# Editing a minibinder against a PH domain-containing protein, trial by trial

The target is a PH domain-containing protein from Sphingomonadales.

Target sequence: MSAREVLFVGDEKAGKEIADFVSTLLLEGEQVVIATKGIRDGCAFTNRRILIVNKQGLTGKKVEVLSIALRSITAFSVENSGTFDLDAELKVYGSGFNLVEMKFTKGYKLKPVADLLAQAIL

Starting binder, 63 residues: VNDPDDRSEVRFYPGAVAVTVRRGGRTRVLVAREPPEDRAEYRAMSADELMATLEEELERMAA

Computed backbone of the complex, before any changes:
Amino acid sequence: MSAREVLFVGDEKAGKEIADFVSTLLLEGEQVVIATKGIRDGCAFTNRRILIVNKQGLTGKKVEVLSIALRSITAFSVENSGTFDLDAELKVYGSGFNLVEMKFTKGYKLKPVADLLAQAIL
Amino acid sequence: VNDPDDRSEVRFYPGAVAVTVRRGGRTRVLVAREPPEDRAEYRAMSADELMATLEEELERMAA
């Protein structure tokens, strides 16, 4: 499994589209906690996993969903830079997948994401 | 002596470690379950050294 880079717009309204899309994929007892959306990509953090949604093909009609179980995560890191071109980065490490790197737009608050992941690991 | 706004912290948990480094307005946090090796050696490291070491080991294991 290859490392991936995902760019998100940190707009909660745009995240609703991703939450609605993945709602048909959720298991019993699974709920979306956080959802974010970029131009062609999106991400949903649930109480059980990270769902990374990539639209594929020329029209974007093909959709790939990558599922990463929280219990498979062994480490994560977050970084916020203090510059005017602020991007926030999240790196996720675990068993059975390579590094997953996610980049979020300026001003996106990663604390809720970090708290979710920390609760799963600690 | 560092800038007064600079901060670092290492916390060890049963089976995990959390490292926070704030330097020059940048904040980096790393949380890792069951660090790969030698907890005693980790406890002797600065936060910066530990973060770099853990990231290198995690990248190696992910390859």

All structures and binding outcomes below are computed, not measured, so real experiments could disagree with them.

## 1. V29→K/A32→M

Both edits sat on the binder's third strand, which pairs with a strand of the target. V29 held a backbone-to-backbone hydrogen bond with the target's V78, while its side chain had no notable partner. A32 made only slight contact with the target's T74 and A75.

V29→K/A32→M in the binder: likely on par with the template, which stayed as it was.

K29 kept the backbone bond to V78, but its long charged side chain found no partner. M32 rested more firmly on A75, and the neighboring R33 gained a side-chain hydrogen bond to the backbone of the target's R71. My inference is that these additions were too minor to matter.

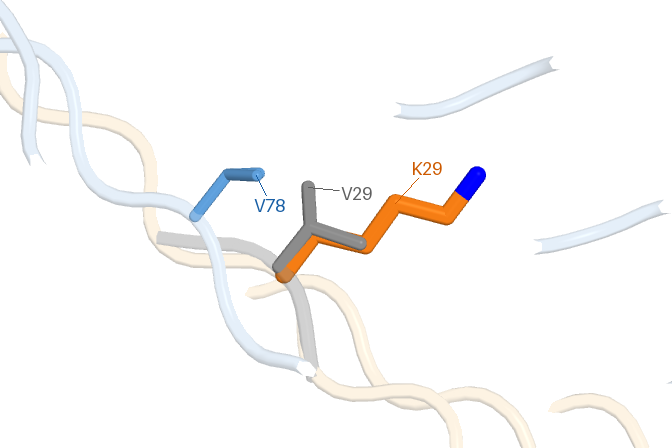
Close-up of V29→K with the target's V78; the old side chain is gray, the new one orange and the target blue. These views use one predicted model apiece and draw its polar contacts as dashes; the discussion ignores those that don't recur across predictions.

## 2. N2→P/V29→Y

N2 lay in a loop near the start of the binder and had no steady contact with the target. V29 was again the strand residue bonded through its backbone to V78, with a small, greasy side chain that added little.

Relative to the template, N2→P/V29→Y is predicted to favor complex formation with the target. Both edits were carried forward into a new template.

P2 still touched nothing on the target. Y29 kept the backbone bond to V78, and its ring now lay against the target's F76 and A114. A large aromatic side chain suits a nonpolar patch like this, so Y29 is the likelier source of the gain. The two edits were never separated, though, so that remains an inference.

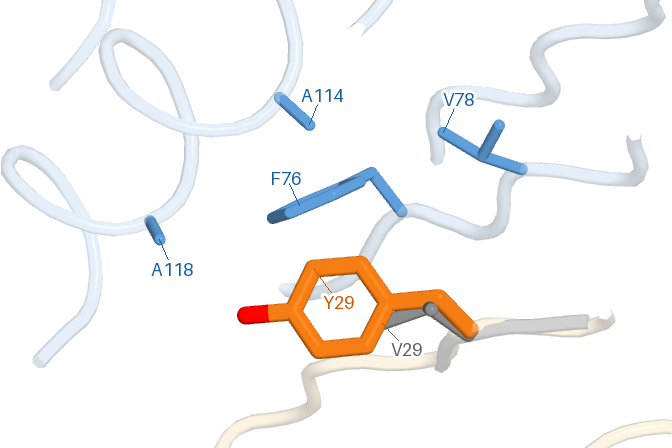
Close-up of V29→Y with the target's F76, V78, A114 and A118.

## 3. A16→L

A16 sat on the binder's second strand, just brushing the target's I121 and L122 near the end of the target chain. The edit put a much bigger nonpolar side chain in the same place.

Evaluated A16→L. This binder is predicted to bind far more weakly than the template, which was kept.

L16 did pack against I121 and L122. In exchange, Y29 lost A114 and V31 lost L122, and the binder's R28 ended up close to the target's K91, where two positive charges repel. The likely reason is size: the larger side chain seems to have gained its own contacts at its neighbors' expense.

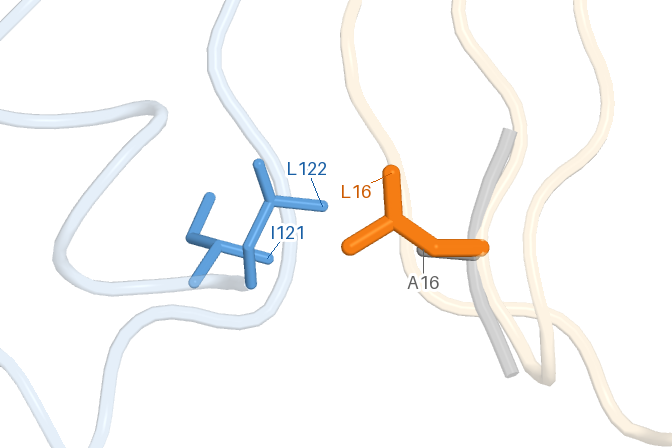
Close-up of A16→L with the target's I121 and L122.

## 4. E59→D

E59 was on the binder's second helix. In this template it formed salt bridges with the target's R4 and K91 and a hydrogen bond to the target's Y93. Aspartate carries the same negative charge on a shorter side chain.

With E59→D applied, binding to the target is presumably maintained, and the template did not change.

D59 kept the hydrogen bond to Y93 but lost both salt bridges, probably because it is shorter. The model seems to tolerate that loss as long as an acid remains here.

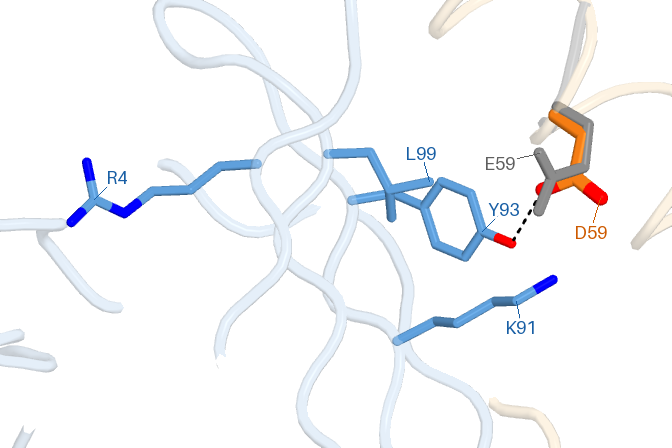
Close-up of E59→D with the target's R4, K91, Y93 and L99.

## 5. T27→V

T27, on the third strand, shared a backbone-to-backbone hydrogen bond with the target's N80. Its side chain had no listed role. Valine is similar in size but lacks the hydroxyl.

T27→V in the binder: likely on par with the template, which stayed in place.

V27 made the same backbone bond to N80. That bond does not depend on the side chain, which probably explains why losing the hydroxyl cost nothing visible.

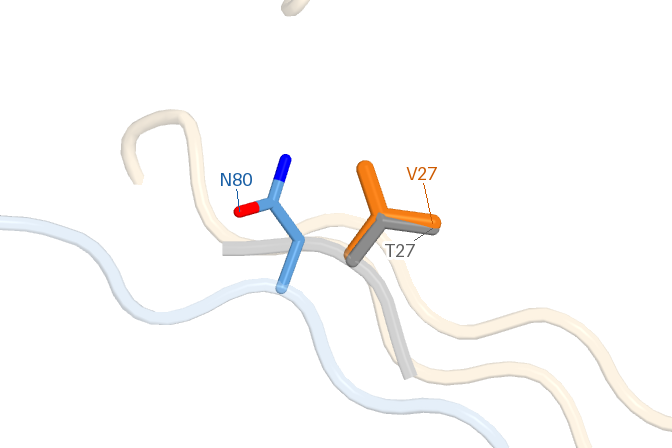
Close-up of T27→V with the target's N80.

## 6. L30→R

L30, in the middle of the third strand, packed against the target's S77. The edit replaced a greasy side chain with a long, positively charged one.

Relative to the template, L30→R is predicted to strongly disfavor complex formation with the target. The template was kept.

R30 still lay against S77, so the direct contact survived. Over on the helix, however, E59 lost both its salt bridge with K91 and its hydrogen bond to Y93. A likely reason is that a charged side chain is poorly suited to a spot that leucine filled, though the contacts don't account for the full size of the drop.

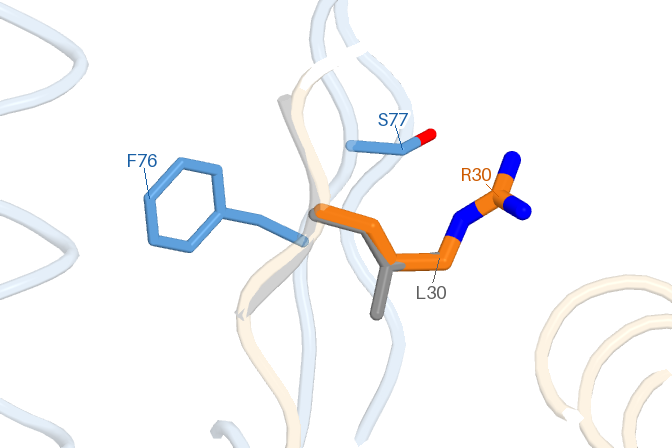
Close-up of L30→R with the target's F76 and S77.

## 7. R28→P

R28, also on the third strand, packed along the target's E79, a natural neighbor for a positive charge. Proline removes that charge and also changes the backbone.

Evaluated R28→P. This binder is predicted to bind far more weakly than the template, which remained unchanged.

The model could not settle on a reliable way of docking this version, so there are no new contacts worth interpreting. Proline has no backbone N–H and fits badly into strands, which is the probable cause.

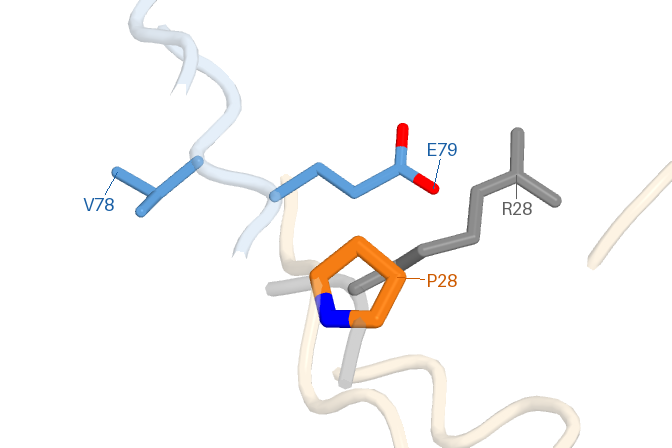
Close-up of R28→P with the target's V78 and E79.

## 8. L30→F/R33→S

L30 packed on S77, as before. R33, near the end of the same strand, had a backbone-to-backbone hydrogen bond with the target's T74, and its long side chain lay against I121. The edits enlarged the first side chain and cut the second one short.

With L30→F/R33→S applied, binding to the target is presumably much reduced. Neither edit was kept.

F30 still packed on S77, and S33 kept the backbone bond to T74 but lost I121. Y29 also lost its contact with A114, while E59 now packed on Y93. The shorter side chain at 33 plausibly explains the loss of I121, but this pair can't show which edit did the greater harm.

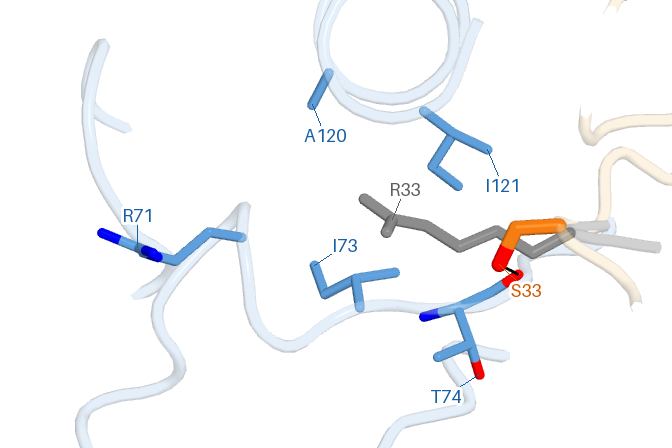
Close-up of R33→S with the target's R71, I73, T74, A120 and I121.

## 9. Y29→I/E59→P

In the template, Y29 packed on F76 and A114 and bonded through its backbone to V78. E59 contributed its salt bridges to R4 and K91 and its hydrogen bond to Y93. The edits removed an aromatic ring from the strand and an acid from the helix.

Y29→I/E59→P in the binder: likely a poorer binder than the template, which was retained.

I29 kept the backbone bond but packed on V78 instead of F76 and A114. P59 rested on Y93 with no charge to offer R4 or K91. R28 picked up a salt bridge with E79, which evidently did not make up the difference. Losing both the ring and the acid is a reasonable explanation, but the two effects can't be told apart.

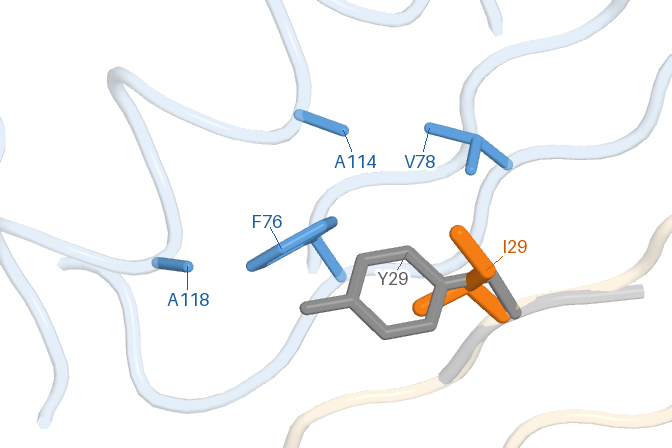
Close-up of Y29→I with the target's F76, V78, A114 and A118.

## 10. A32→L/A62→Y

A32 on the third strand packed on A75, and A62 near the end of the second helix packed on Y93. Both were small residues, and both were replaced by much larger ones.

Relative to the template, A32→L/A62→Y is predicted to leave complex formation with the target unaffected. The template stood.

The contacts shifted a good deal all the same. L32 reached T74 as well as A75. Y62 packed on Y93, G94 and N98 and formed a hydrogen bond to T74, while R33's side chain bonded to the backbone of I73. Against that, E59 lost its salt bridge with K91 and its hydrogen bond to Y93. The gains and losses may simply have canceled out.

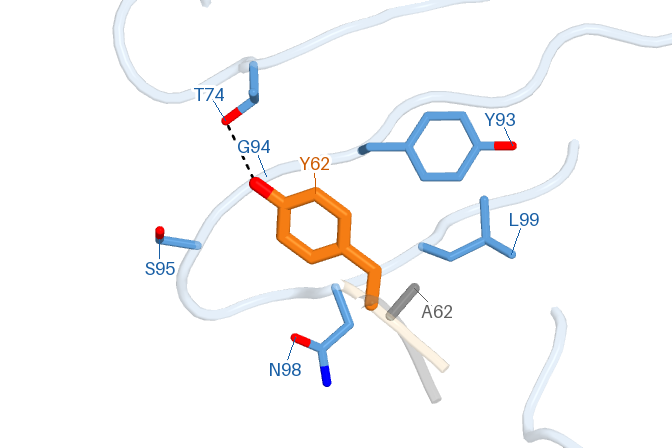
Close-up of A62→Y with the target's T74, Y93, G94, S95, N98 and L99.

## 11. R33→L/L58→R

R33 had its backbone bond to T74 and its side chain on I121. L58, on the second helix, packed on A75 and Y93. The pair moved a positive charge from the strand to the helix and a greasy side chain the other way.

Evaluated R33→L/L58→R. This binder is predicted to bind far more weakly than the template, which was kept.

Residue by residue, little seemed lost: L33 kept the backbone bond and packed on T74 and I121, and R58 still touched A75 and Y93. The binder as a whole, however, shifted on the target. A charge at 58, where a nonpolar side chain had been, may be the cause, but the edits were not tested separately.

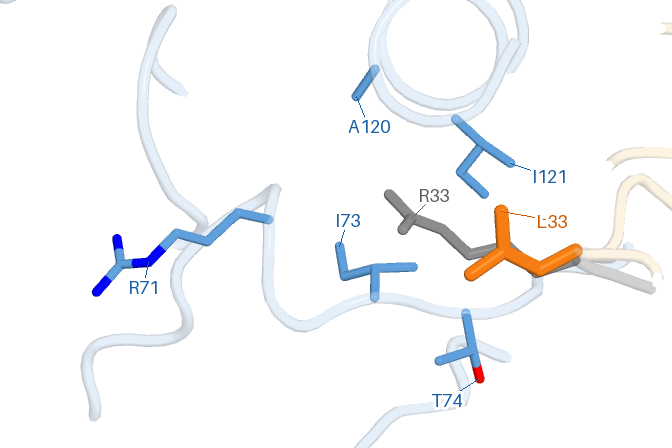
Close-up of R33→L with the target's R71, I73, T74, A120 and I121.

## 12. A32→V

A32 still packed on A75 from the third strand. Valine adds a little nonpolar bulk.

With A32→V applied, binding to the target is presumably maintained, so the template carried on unchanged.

V32 packed on A75 just as alanine had, and R33 gained side-chain hydrogen bonds to the backbones of R71 and I73. The contacts don't show why those extra bonds brought no predicted benefit.

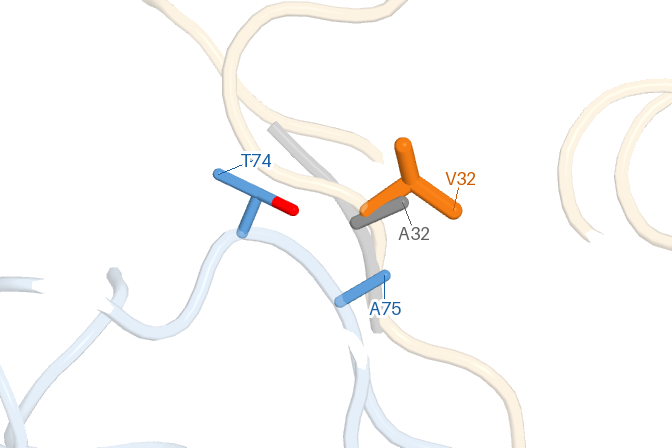
Close-up of A32→V with the target's T74 and A75.

## 13. R33→A/A62→K

R33 used its backbone to bond with T74 and its side chain to cover I121. A62 packed on Y93. One edit trimmed a long side chain and the other extended a short one, adding a positive charge.

R33→A/A62→K in the binder: likely a poorer binder than the template, which stayed.

A33 kept the backbone bond and packed on T74, but no longer reached I121. K62 left Y93 and lay along L99 instead. The shorter side chain at 33 is one plausible cause, and the swap at 62 is another.

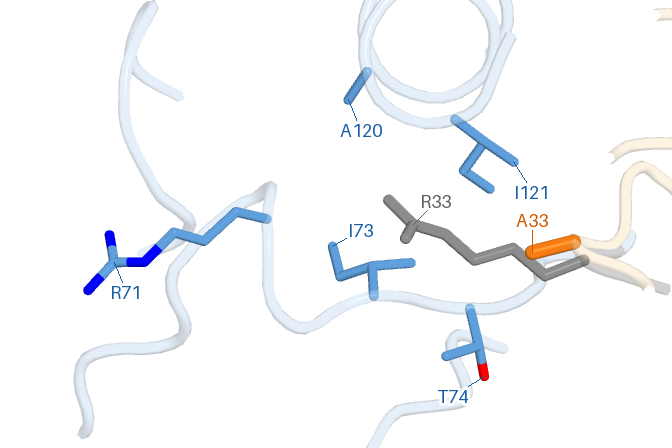
Close-up of R33→A with the target's R71, I73, T74, A120 and I121.

## 14. Y29→L/L30→F

These neighbors sat side by side on the third strand: Y29 on F76 and A114, with its backbone bonded to V78, and L30 on S77. The edits took the aromatic ring away from 29 and put one at 30.

Relative to the template, Y29→L/L30→F is predicted to strongly disfavor complex formation with the target. Neither edit went forward.

L29 kept F76 and the backbone bond but lost A114. F30 packed on S77 as leucine had. Leucine's smaller side chain probably explains the missing A114 contact, but that one loss looks too small for so large a drop.

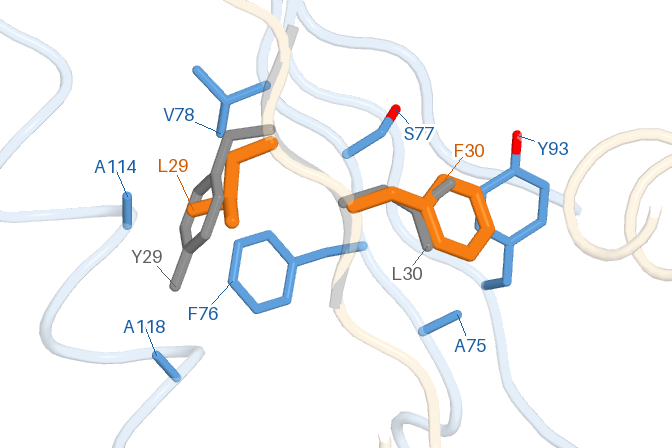
Close-up of Y29→L/L30→F with the target's A75, F76, S77, V78, Y93, A114 and A118.

## 15. L58→E

L58 packed on A75 and Y93 from the second helix. Glutamate swaps that greasy contact for a negative charge, right beside the acid already at 59.

Evaluated L58→E. This binder is predicted to bind more weakly than the template, which was retained.

E58 still touched Y93 but lost A75, and E59 lost both its salt bridge with K91 and its hydrogen bond to Y93. The likely reason is that a charged side chain is a poor match for nonpolar A75.

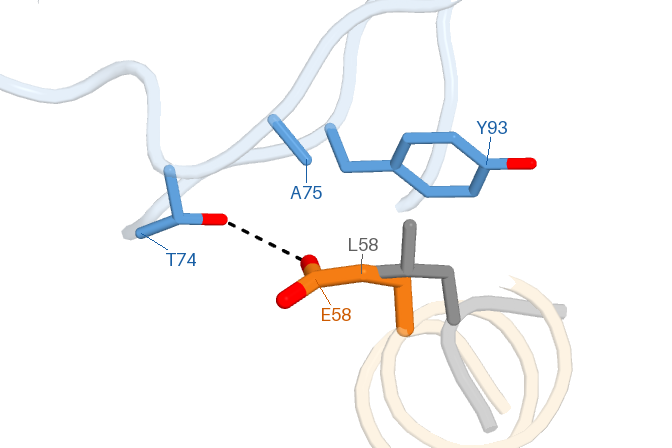
Close-up of L58→E with the target's T74, A75 and Y93.

## 16. L58→I/E59→I

L58 provided nonpolar packing on A75 and Y93, while E59 provided the salt bridges to R4 and K91 and the hydrogen bond to Y93. The first edit kept the greasy character; the second discarded the charge.

With L58→I/E59→I applied, binding to the target is presumably much reduced, and the template held.

I58 packed on the same two residues as leucine. I59 packed on Y93 but could form neither the salt bridges nor the hydrogen bond. Losing the acid is the more visible change and a fair suspect, though the pair leaves some doubt.

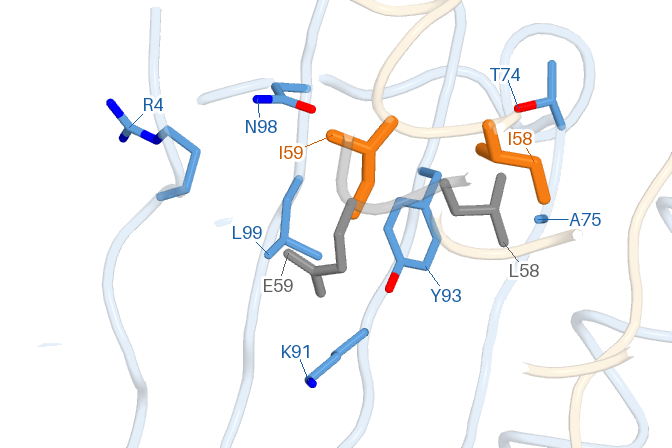
Close-up of L58→I/E59→I with the target's R4, T74, A75, K91, Y93, N98 and L99.

## 17. E37→R

E37 lay in the loop that follows the third strand, with no steady contact with the target. The edit reversed its charge from negative to positive.

E37→R in the binder: likely a better binder than the template. It was carried forward, joining N2→P and V29→Y.

R37 did not touch the target either, so the contacts don't explain the gain. Since this edit was made alone, the predicted improvement does belong to it, even though its cause is unclear.

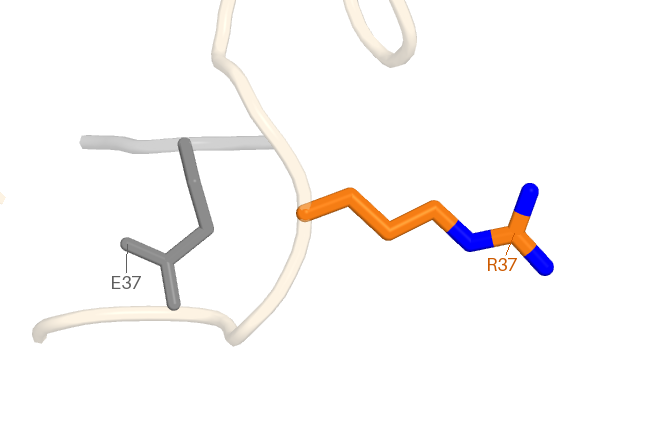
Close-up of E37→R with the old binder laid onto the new pose; no target residue is near enough to be drawn.

## 18. R26→P/R33→A

R26, at the start of the third strand, formed a salt bridge with the target's E79 and packed on S81. R33 in this template had its backbone bond to T74 and its side chain against T74 too.

Relative to the template, R26→P/R33→A is predicted to disfavor complex formation with the target. The template was kept.

P26 was left with only marginal contact with N80 and G82, while A33 kept both the backbone bond and the packing on T74. The clearest loss is the positive charge facing E79, which makes R26→P the likelier culprit, but not a proven one.

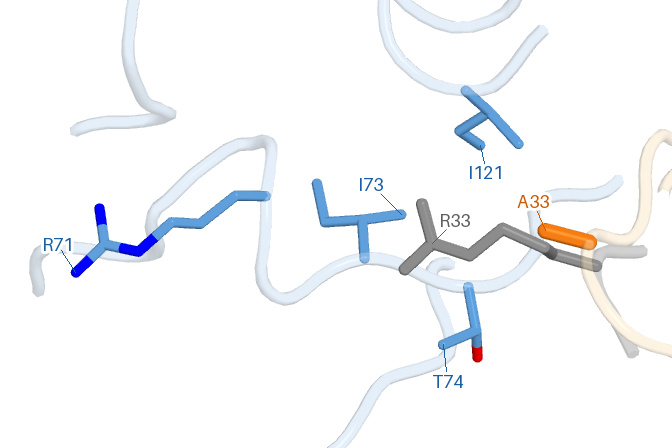
Close-up of R33→A with the target's R71, I73, T74 and I121.

## The best design

The best design overall carries N2→P, V29→Y and E37→R, and is predicted to bind far better than the starting binder.

Final binder: VPDPDDRSEVRFYPGAVAVTVRRGGRTRYLVAREPPRDRAEYRAMSADELMATLEEELERMAA

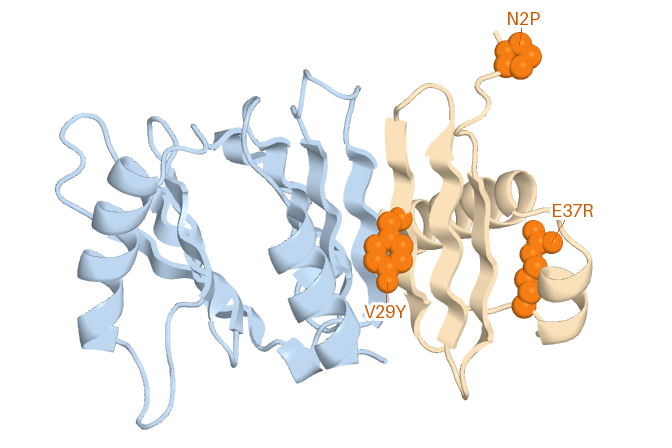
The whole final complex, with the target pale blue, the binder pale orange and the side chains that differ from the start shown as orange spheres.

## What this target wants from a binder

The predictions favor a binder strand, residues 26 to 33, paired with the target's strand from T74 to N80, with a helix covering A75 and Y93. Backbone bonds from 27, 29, 31 and 33 hold the strand in place, so proline is best avoided there. At 28 it was computed to be very costly.

At 29, a large aromatic side chain over F76 and A114 looks best, though every test there came with a second edit. At 30, keep leucine: arginine alone was predicted to do great harm, and phenylalanine appeared only in pairs that fared badly. At 26 and 28, positive side chains suit the target's E79. Arginine at 33 also seems worth keeping, although each of its replacements was tested alongside another edit.

On the helix, 58 should stay nonpolar to sit on A75 and Y93, since glutamate there was predicted to weaken binding. At 59, keep an acid: aspartate did as well as glutamate, while both pairs that removed the charge did worse.

Positions 27 and 32 look forgiving. Valine served as well as threonine at 27, and larger nonpolar residues at 32 brought no predicted gain. Position 16 should stay small, because added bulk there appears to disturb its neighbors. Finally, E37→R is a reminder that a residue away from the interface can still shift the prediction, even when the contacts can't say why.